A binder for this site has to satisfy two kinds of chemistry at once. The target, an antibiotic biosynthesis monooxygenase from unclassified Chloroflexota, presents nonpolar side chains beside charged ones, on a surface where helices meet a strand. The problem is to cover the oily groups without stranding a charge or a backbone hydrogen-bonding group away from water. The binder is a nanobody of 124 residues. All structures and outcomes described here come from computation, and none from experiment.

Target sequence: MITLTAKLTAAEGKADAMQAALVKMIAEVQAKEPGVMQYALHSVEGQPGVFFFYEQYADDAAFAAHRTTDHMKAFGAALGDLMDGRMELTRLNYIDGVKR

Starting nanobody sequence: QVKLEESGGGLVQAGGSLRLSCAASERTVGKYNTAWFRQAPGAEREFVAVIFRRRGRTYYADSVKGRFTISRDNAKVTVYLQMNNLKREDTAVYFCAVLPLPTSNDGEYYVGYWGQGTQVTVSS

The predicted pose of the binder on its target:
């Protein structure tokens, strides 16, 4: 299981367009990538235009495939003028959690 | 599928210079966020420099700032790493890498495609 978070900041005036691009990417992942176990988009309270993903991939192969899909290429191109700065990534190591 | 080809590696005396090149097999490398990583013998692969596809913003590892320059051909065919004032510590295999998204310099695990690597050896 590969677990990471991604924080993305929209350029000034681009928050709505960026959210639309992010939601479109989620639909592509849902339809085409059964190895993506979580791909959960959040806004960040108190920080307009800041978006946060919690992401889980079944294994290294699923994560490698995610980075090279055609819809990833399209997503990267769409982010061009929409994003401010760099996407901040943090890889997480699971310790324990509530199971329901 | 993108194939990356590095060139320009070799043997150089300390204080010397080399320029590495990275080209993609089917598309200009300049259409991608492109980075250089390196791996010294017995060490983990480490980030060196990145140039982002949009606006050409660049970032460098602290160990190479002021000595190395990443740049892109205006036709976006080739990405270069100009390495000046080389030190023995710079001896490594240097890898070209494509990042699908503009990630921070610790985003090496988010690399989409790796090159084969080119050896740089800095002698006394």
């Amino acid at each position: 299981m590969i677990t990471l978070t991604a924080k993305l900041t929209a350029a000034e005036g681009k928050a709505d367009a960026m959210q639309a691009a992010l939601v479109k990417m989620i639909a592509e992942v849902q339809a085409k990538e059964p190895g993506v176990m979580q791909y959960a988009l959040h806004s960040v309270e108190g920080q307009p235009g800041v978006f946060f993903f919690y992401e889980q991939y079944a294994d290294d192969a699923a994560f490698a495939a995610h980075r090279t899909t055609d819809h990833m290429k399209a997503f990267g191109a769409a982010l061009g003028d929409l994003m401010d700065g760099r996407m901040e990534l943090t890889r997480l190591n699971y310790i324990d959690g509530v199971k329901r | 599928q993108v194939k990356l080809e590095e060139s320009g590696g070799g043997l150089v005396q300390a204080g010397g210079s080399l320029r590495l090149s990275c080209a993609a097999s089917e598309r200009t490398v300049g259409k991608y966020n492109t980075a250089w990583f390196r791996q010294a013998p017995g060490a983990e692969r480490e980030f060196v420099a990145v140039i982002f596809r949009r606006r050409g913003r660049t970032y460098y590892a602290d160990s190479v700032k002021g000595r190395f320059t990443i740049s892109r051909d205006n036709a976006k065919v080739t990405v270069y790493l100009q390495m000046n004032n080389l030190k023995r510590e710079d001896t490594a295999v240097y890898f070209c890498a494509v990042l699908p998204l503009p990630t921070s310099n610790d985003g090496e695990y988010y690399v989409g495609y790796w090159g084969q690597g080119t050896q740089v050896t800095v002698s006394s």

Numbering runs sequentially along each chain and follows no antibody convention. In the starting model, the nanobody's CDR3 loop pairs with the target's strand at Met87 and reaches the helical residues Phe63, Arg67, Met72 and Phe75. CDR2 lies against the target's Ala77, Gly80, Asp81 and Arg86. Each step is made from the current lead, initially this design, and compared with it.

## Step 1: Neighboring tyrosines in CDR3

Y109I/Y110H gives a large predicted loss. In the lead, both tyrosines rest on the target's Phe63 and Leu89. Tyr109 also hydrogen-bonds with Arg67 and the Leu89 backbone, while Tyr110 lies against Arg67 and Met87. Isoleucine has no hydroxyl and histidine offers a smaller, more polar ring, so poorer coverage of this patch is plausible. The variant cannot be placed reliably, however, and the starting design stays.

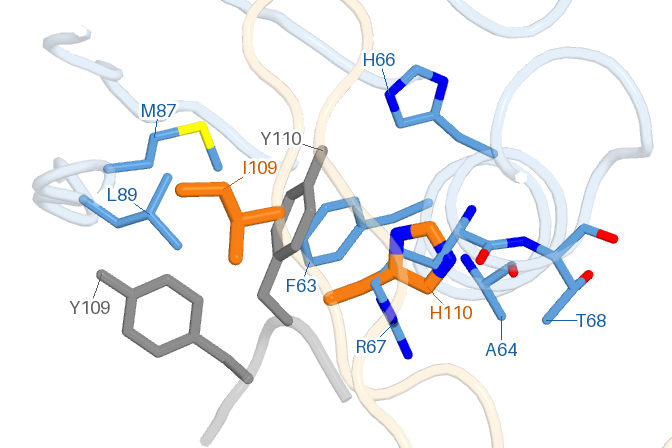
Y109I/Y110H is overlaid on the earlier pose near the target's Phe63, Arg67, Met87 and Leu89, with old side chains gray, new ones orange and target residues blue. Only one of the repeated predictions is pictured each time, with dashes for its possible hydrogen bonds; only those that persist from model to model count as bonds in the text.

## Step 2: Positions 59 and 101

Y59Q/L101F is predicted to be severely damaging. The nanobody's Tyr59 lies against the target's Arg86, and its Leu101 sits among Met72, Phe75 and Met87. Glutamine gives up a flat ring suited to arginine, while phenylalanine puts a rigid one where a branched chain fitted. With no dependable model of the new complex, either could be responsible.

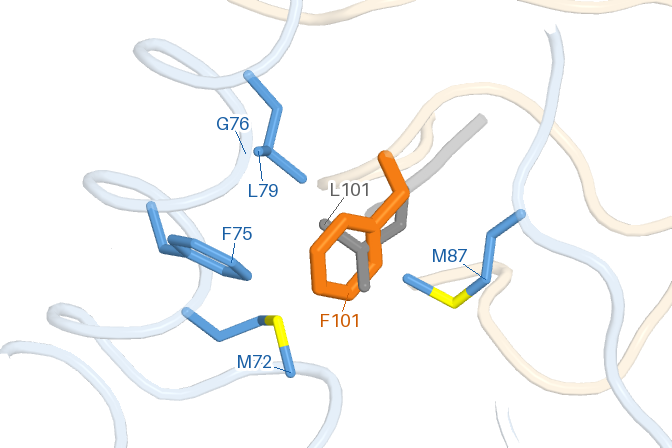
L101F is shown with the target's Met72, Phe75, Leu79 and Met87.

## Step 3: Charges in CDR2

A large predicted loss follows R53E/R57S/Y59K, and the binding arrangement becomes uncertain. In the lead, Arg53 touches the target's Ala77 and Arg57 grazes Gly85. Glutamate would bring negative charge toward the target's Asp81, and lysine at 59 would bring positive charge toward Arg86. Repulsion at either place is a reasonable inference.

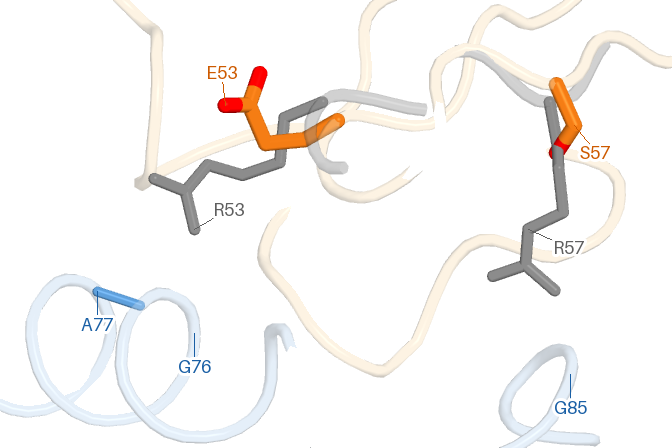
R53E and R57S are superimposed on the earlier pose beside the target's Gly76, Ala77 and Gly85.

## Step 4: Positions 59 and 102

Y59S/P102F is also predicted to be very damaging, with no trustworthy pose. The nanobody's Pro102 touches the target's Met83 and makes a backbone hydrogen bond with Met87. Backbones must approach closely to pair, so a bulky ring may be hard to accommodate here. Serine at 59 also removes most of the surface offered to Arg86, and the two effects cannot be separated.

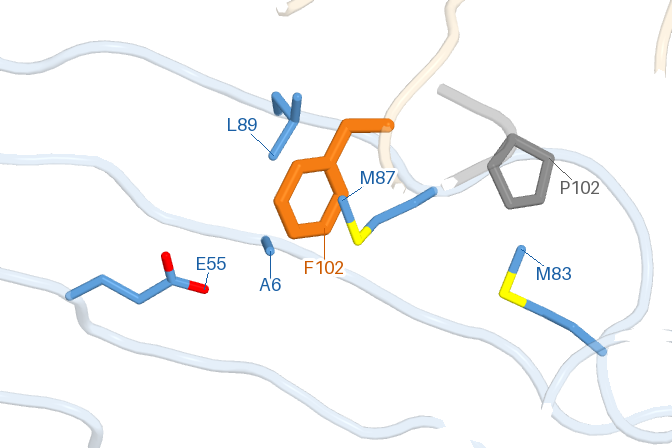
P102F is laid onto the earlier pose near the target's Met83, Met87 and Leu89.

## Step 5: Positions 31 and 104

K31N/S104T produces a predicted gain and becomes the current lead. Position 31, in CDR1, has no persistent target contact before or after. Thr104 keeps serine's backbone hydrogen bond with the target's Met87 and adds packing against Arg86 and Glu88. Threonine has an extra methyl group and favors extended backbones, which suits strand pairing. It is the likelier contributor, although neither change is tested alone.

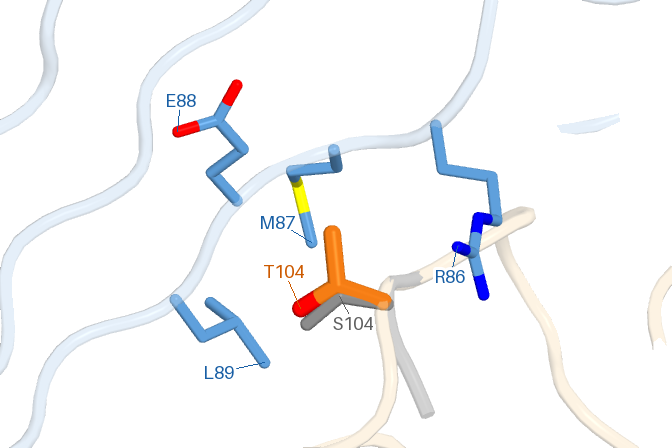
S104T is shown along the target's Arg86, Met87, Glu88 and Leu89.

## Step 6: Positions 110 and 113

With Y110R/Y113H, the predicted loss is large and the model settles on no reliable complex. Arginine at 110 would replace a ring with a positive charge amid the target's Phe63, Met87 and Leu89, and next to Arg67. That looks unfavorable, though the replacement of Tyr113, which rests on the target's Thr68, may also matter.

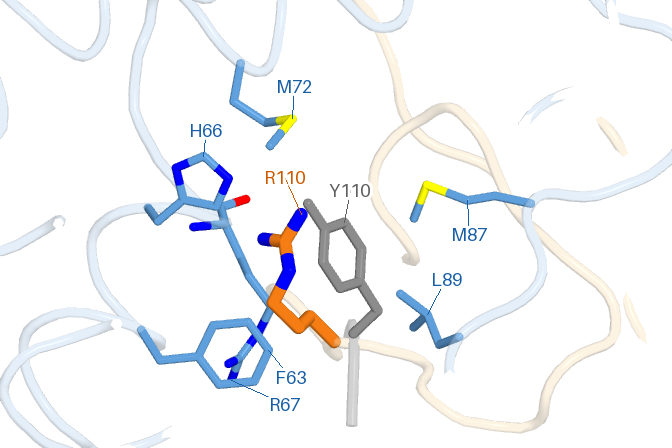
Y110R is overlaid on the earlier pose among the target's Phe63, Arg67, Met87 and Leu89.

## Step 7: Positions 57 and 110

R57K/Y110L is predicted to be strongly damaging, again leaving the pose unresolved. Lysine preserves the charge at a position that only brushes the target's Gly85, so suspicion falls on position 110. Leucine is nonpolar but lacks tyrosine's reach and flat face. The patch between the target's Phe63, Arg67 and Met87 may require shape as well as hydrophobicity.

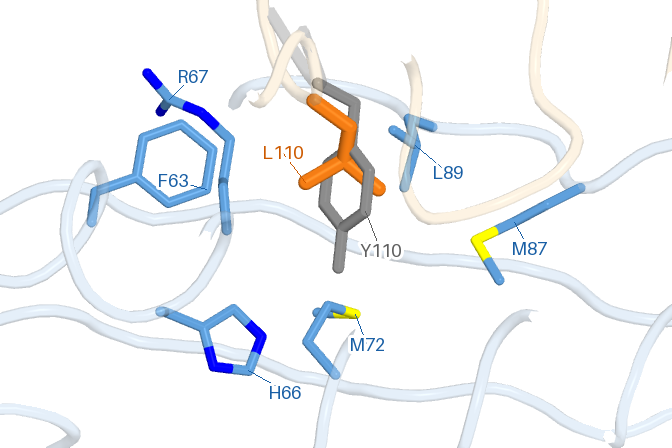
Y110L is shown with the target's Phe63, Arg67, Met87 and Leu89.

## Step 8: Positions 52, 59 and 101

The combination F52L/Y59L/L101M brings a large predicted loss. The lead's Phe52 and Tyr59 both lie against the target's Arg86, and this variant removes both rings. It also puts flexible methionine in place of leucine against Met72, Phe75 and Met87. No credible pose emerges to show which matters most.

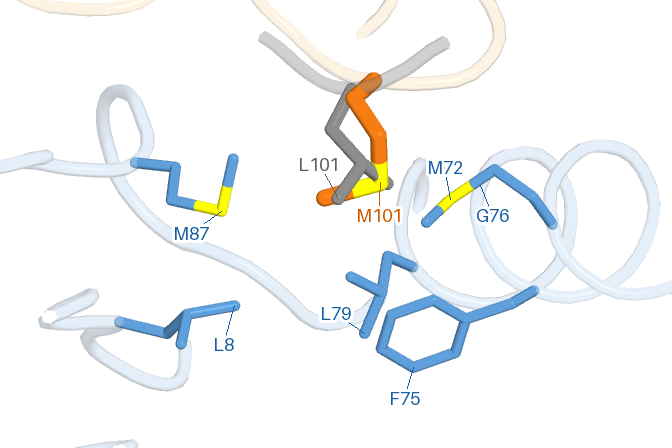
L101M is shown near the target's Met72, Phe75, Leu79 and Met87.

## Step 9: Positions 30, 52 and 112

G30S/F52L/G112A is predicted to be advantageous, and all three changes pass into the current lead. Ser30 makes no lasting contact, and Ala112 only skims the target's Arg67 and Thr68, as glycine did. Leu52 gives up phenylalanine's contact with Arg86, which the nanobody's Pro102 now touches. Leu101 loses Met72, and Thr103 loses Leu89.

These contacts do not explain the gain, though replacing glycines may stiffen the loops. The result does suggest that F52L was not the main problem in step 8.

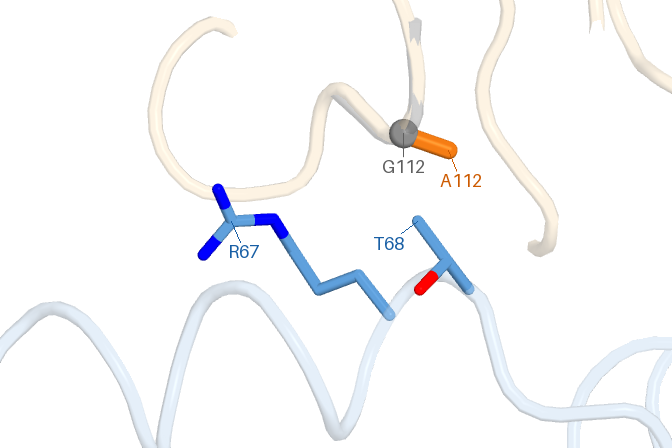
G112A is shown beside the target's Arg67 and Thr68.

## Step 10: Positions 54 and 104

R54K/T104G is predicted to be tolerated, with essentially no change, so the lead stays. Lys54 retains the salt bridge to the target's Asp81 but loses arginine's contacts with Gly80 and the Ala77 backbone. Gly104 loses the backbone bond to Met87 and scarcely reaches Arg86. New contacts may compensate: the nanobody's Arg57 bonds to the Asp84 backbone, Leu52 meets Arg86, and Leu101 regains Met72.

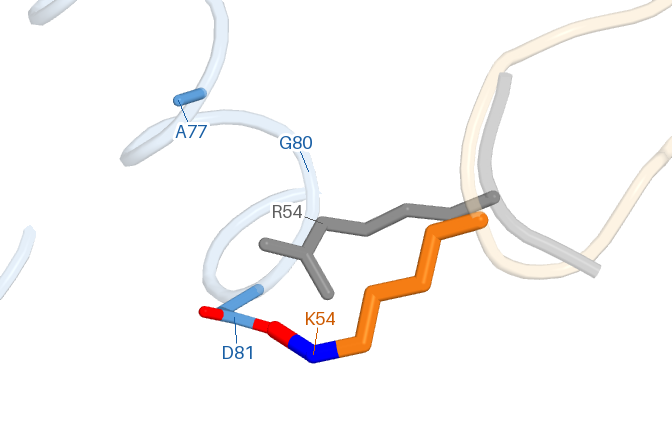
R54K is shown with the target's Ala77, Gly80 and Asp81.

## Step 11: Positions 53, 54 and 111

R53T/R54N/V111Q leads to a large predicted loss and an undetermined pose. Two long, positive CDR2 side chains become short and neutral, which rules out the salt bridge from position 54 to the target's Asp81. Set beside step 10, this suggests that charge here matters. Val111 bonds to the target's Arg67 through its backbone, which glutamine retains, but an effect on loop shape remains possible.

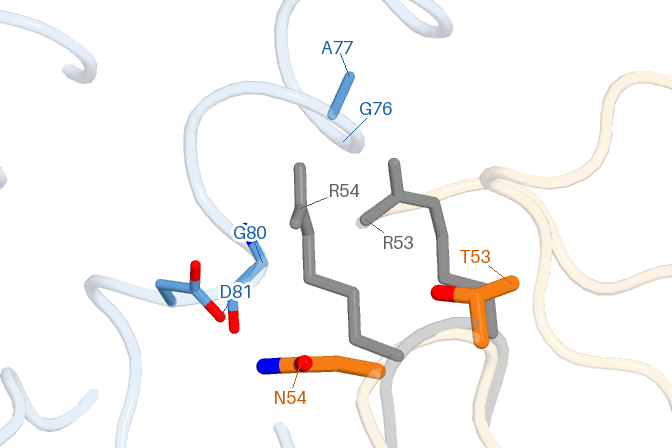
R53T and R54N are superimposed on the earlier pose near the target's Ala77, Gly80 and Asp81.

## Step 12: Positions 53 and 111

R53D/V111W is predicted to be highly damaging. As in step 3, an acid replaces the arginine that touches the target's Ala77, and it may be repelled by nearby Asp81. Tryptophan could also crowd the backbone contact with Arg67. Both readings are tentative, because the variant has no well-defined placement.

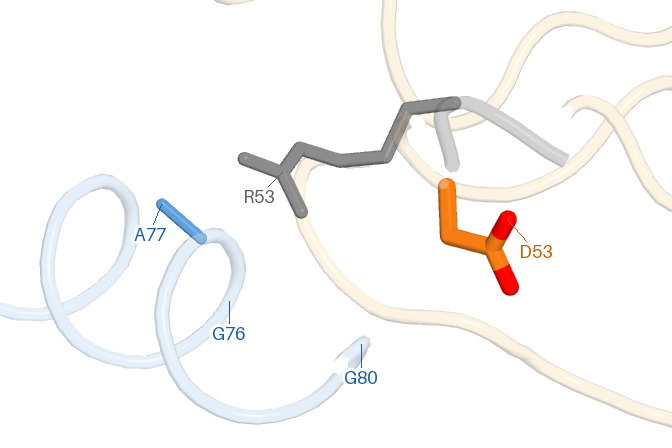
R53D is shown beside the target's Gly76, Ala77 and Gly80.

## Step 13: Another pairing at 59 and 102

For Y59S/P102I, the outcome is a large predicted loss, without a dependable structure. The lead's Pro102 touches the target's Met83 and Arg86 while pairing with Met87. Isoleucine usually suits strands, but it may be too large here. Because Y59S is shared with step 4, the missing tyrosine could equally explain both results.

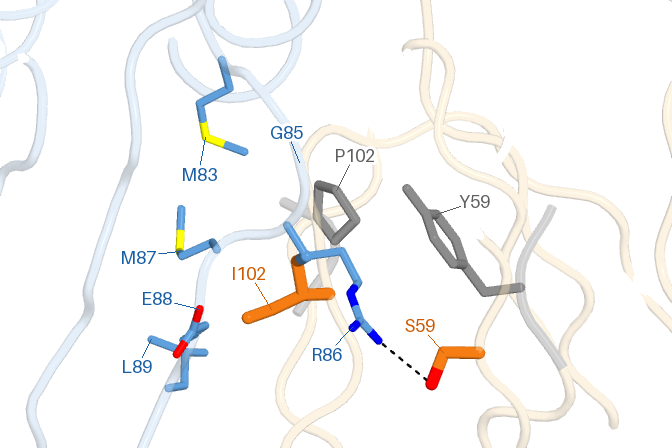
P102I and Y59S are shown with the target's Met83, Gly85, Arg86 and Met87.

## Step 14: Positions 101 and 110

L101F/Y110E causes a large predicted loss. Phe101 keeps leucine's contacts with the target's Phe75, Leu79 and Met87 and adds Met72 and Gly76, so a ring can fit there. Glu110, however, abandons tyrosine's packing on Phe63, Met72, Met87 and Leu89, and makes only glancing contact with Arg67. In CDR2, Arg53 takes over the Asp81 salt bridge from Arg54, and Arg57 pairs with Asp84. These additions apparently cannot make up for the uncovered nonpolar surface.

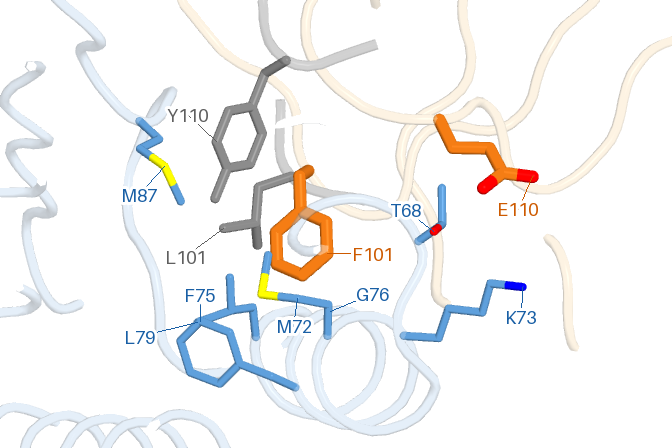
L101F and Y110E are shown with the target's Met72, Phe75, Leu79 and Met87.

## Step 15: Positions 59 and 105

Y59E/N105G gives a predicted loss, milder than the earlier ones. Glu59 still lies against the target's Arg86 and adds a salt bridge to it. Position 105 trades a faint contact with Leu89 for one with Arg86. The contacts alone do not account for the decline. An exposed ion pair may be worth less than tyrosine's ring, or glycine may loosen CDR3.

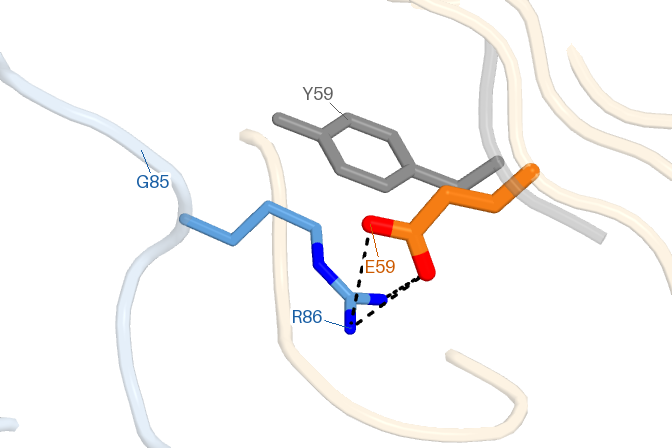
Y59E is shown next to the target's Gly85 and Arg86.

## Step 16: The prolines of CDR3

P100A/P102V yields a predicted gain and becomes the current lead. Ala100 still touches the target's Met72. Val102 keeps the Arg86 contact and the backbone bond with Met87, while letting go of Met83. Replacing proline frees the backbone and restores its amide hydrogen, and valine favors strands, so the loop may pair more comfortably. Neither change can be credited alone.

The pose also shifts. The nanobody's Leu52 reaches Gly85, and Arg53 leaves Ala77 to take over the Gly80 contact and Asp81 salt bridge from Arg54.

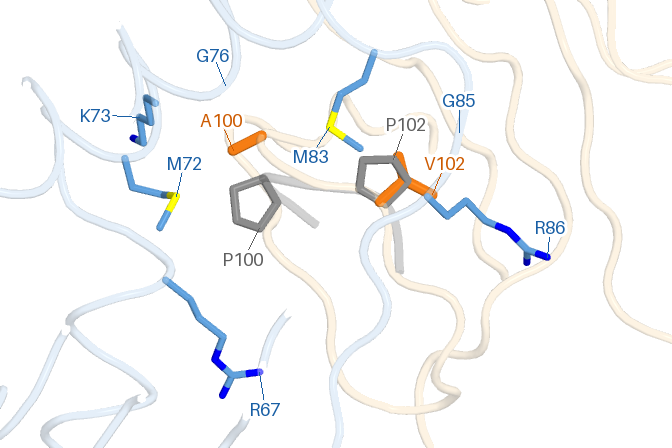
P100A and P102V are shown with the target's Met72, Met83, Gly85 and Arg86.

## Step 17: Positions 107 and 109

G107E/Y109F is predicted to be tolerated, with no clear difference, and the lead is retained. In the shifted pose, the nanobody's Gly107 and Tyr109 only graze the target's Arg67. Glu107 makes no stable contact, Phe109 remains marginal, and Asn105 loses its packing on Leu89. Tyrosine's hydroxyl seems dispensable now that position 109 lies at the fringe.

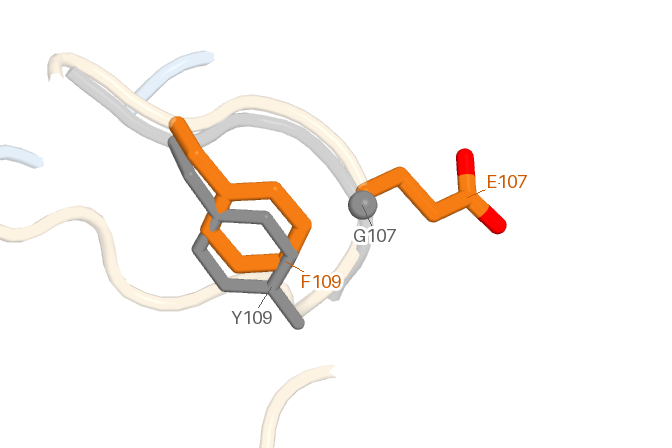
G107E and Y109F are shown with no target residue close enough to be drawn.

## What this target wants

The best design is the lead from step 16, carrying G30S/K31N/F52L/P100A/P102V/S104T/G112A. It represents a large predicted gain over the start, and its interface is modelled with confidence.

Final nanobody sequence: QVKLEESGGGLVQAGGSLRLSCAASERTVSNYNTAWFRQAPGAEREFVAVILRRRGRTYYADSVKGRFTISRDNAKVTVYLQMNNLKREDTAVYFCAVLALVTTNDGEYYVAYWGQGTQVTVSS

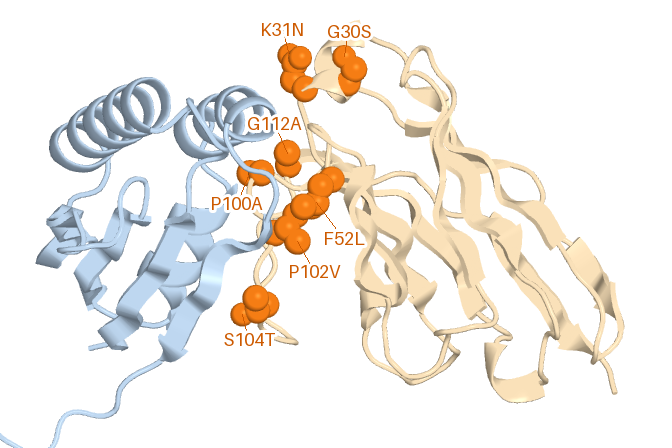
The whole final complex is shown with the target pale blue, the nanobody pale orange and side chains that differ from the start as orange spheres.

The predictions favor a CDR3 that pairs with the target's strand. Compact, branched Val102 and Thr104 hydrogen-bond through their backbones to Met87, and Asn105 bonds to the Leu89 backbone. Beside them, small Ala100, nonpolar Leu101 and aromatic Tyr110 together cover the target's Met72, Phe75 and Met87, with Tyr110 also against Arg67.

Around this core, the final model matches charges. The nanobody's Arg53 and Arg54 pair with the target's Asp81 and Asp84, and its Glu108 with Arg67 and Arg91. Tyr59 rests on the target's Arg86, while Asn31, Tyr32 and Ala112 meet the helix around Lys73 and Ala77.

The predictions argue against smaller or charged replacements for Tyr110, replacing Tyr59, acids at 53, and removing both positive charges at 53 and 54. Side chains larger than valine at 102 are doubtful. Each warning rests on combined changes, so the best supported are those that recur with different partners, at positions 59 and 110.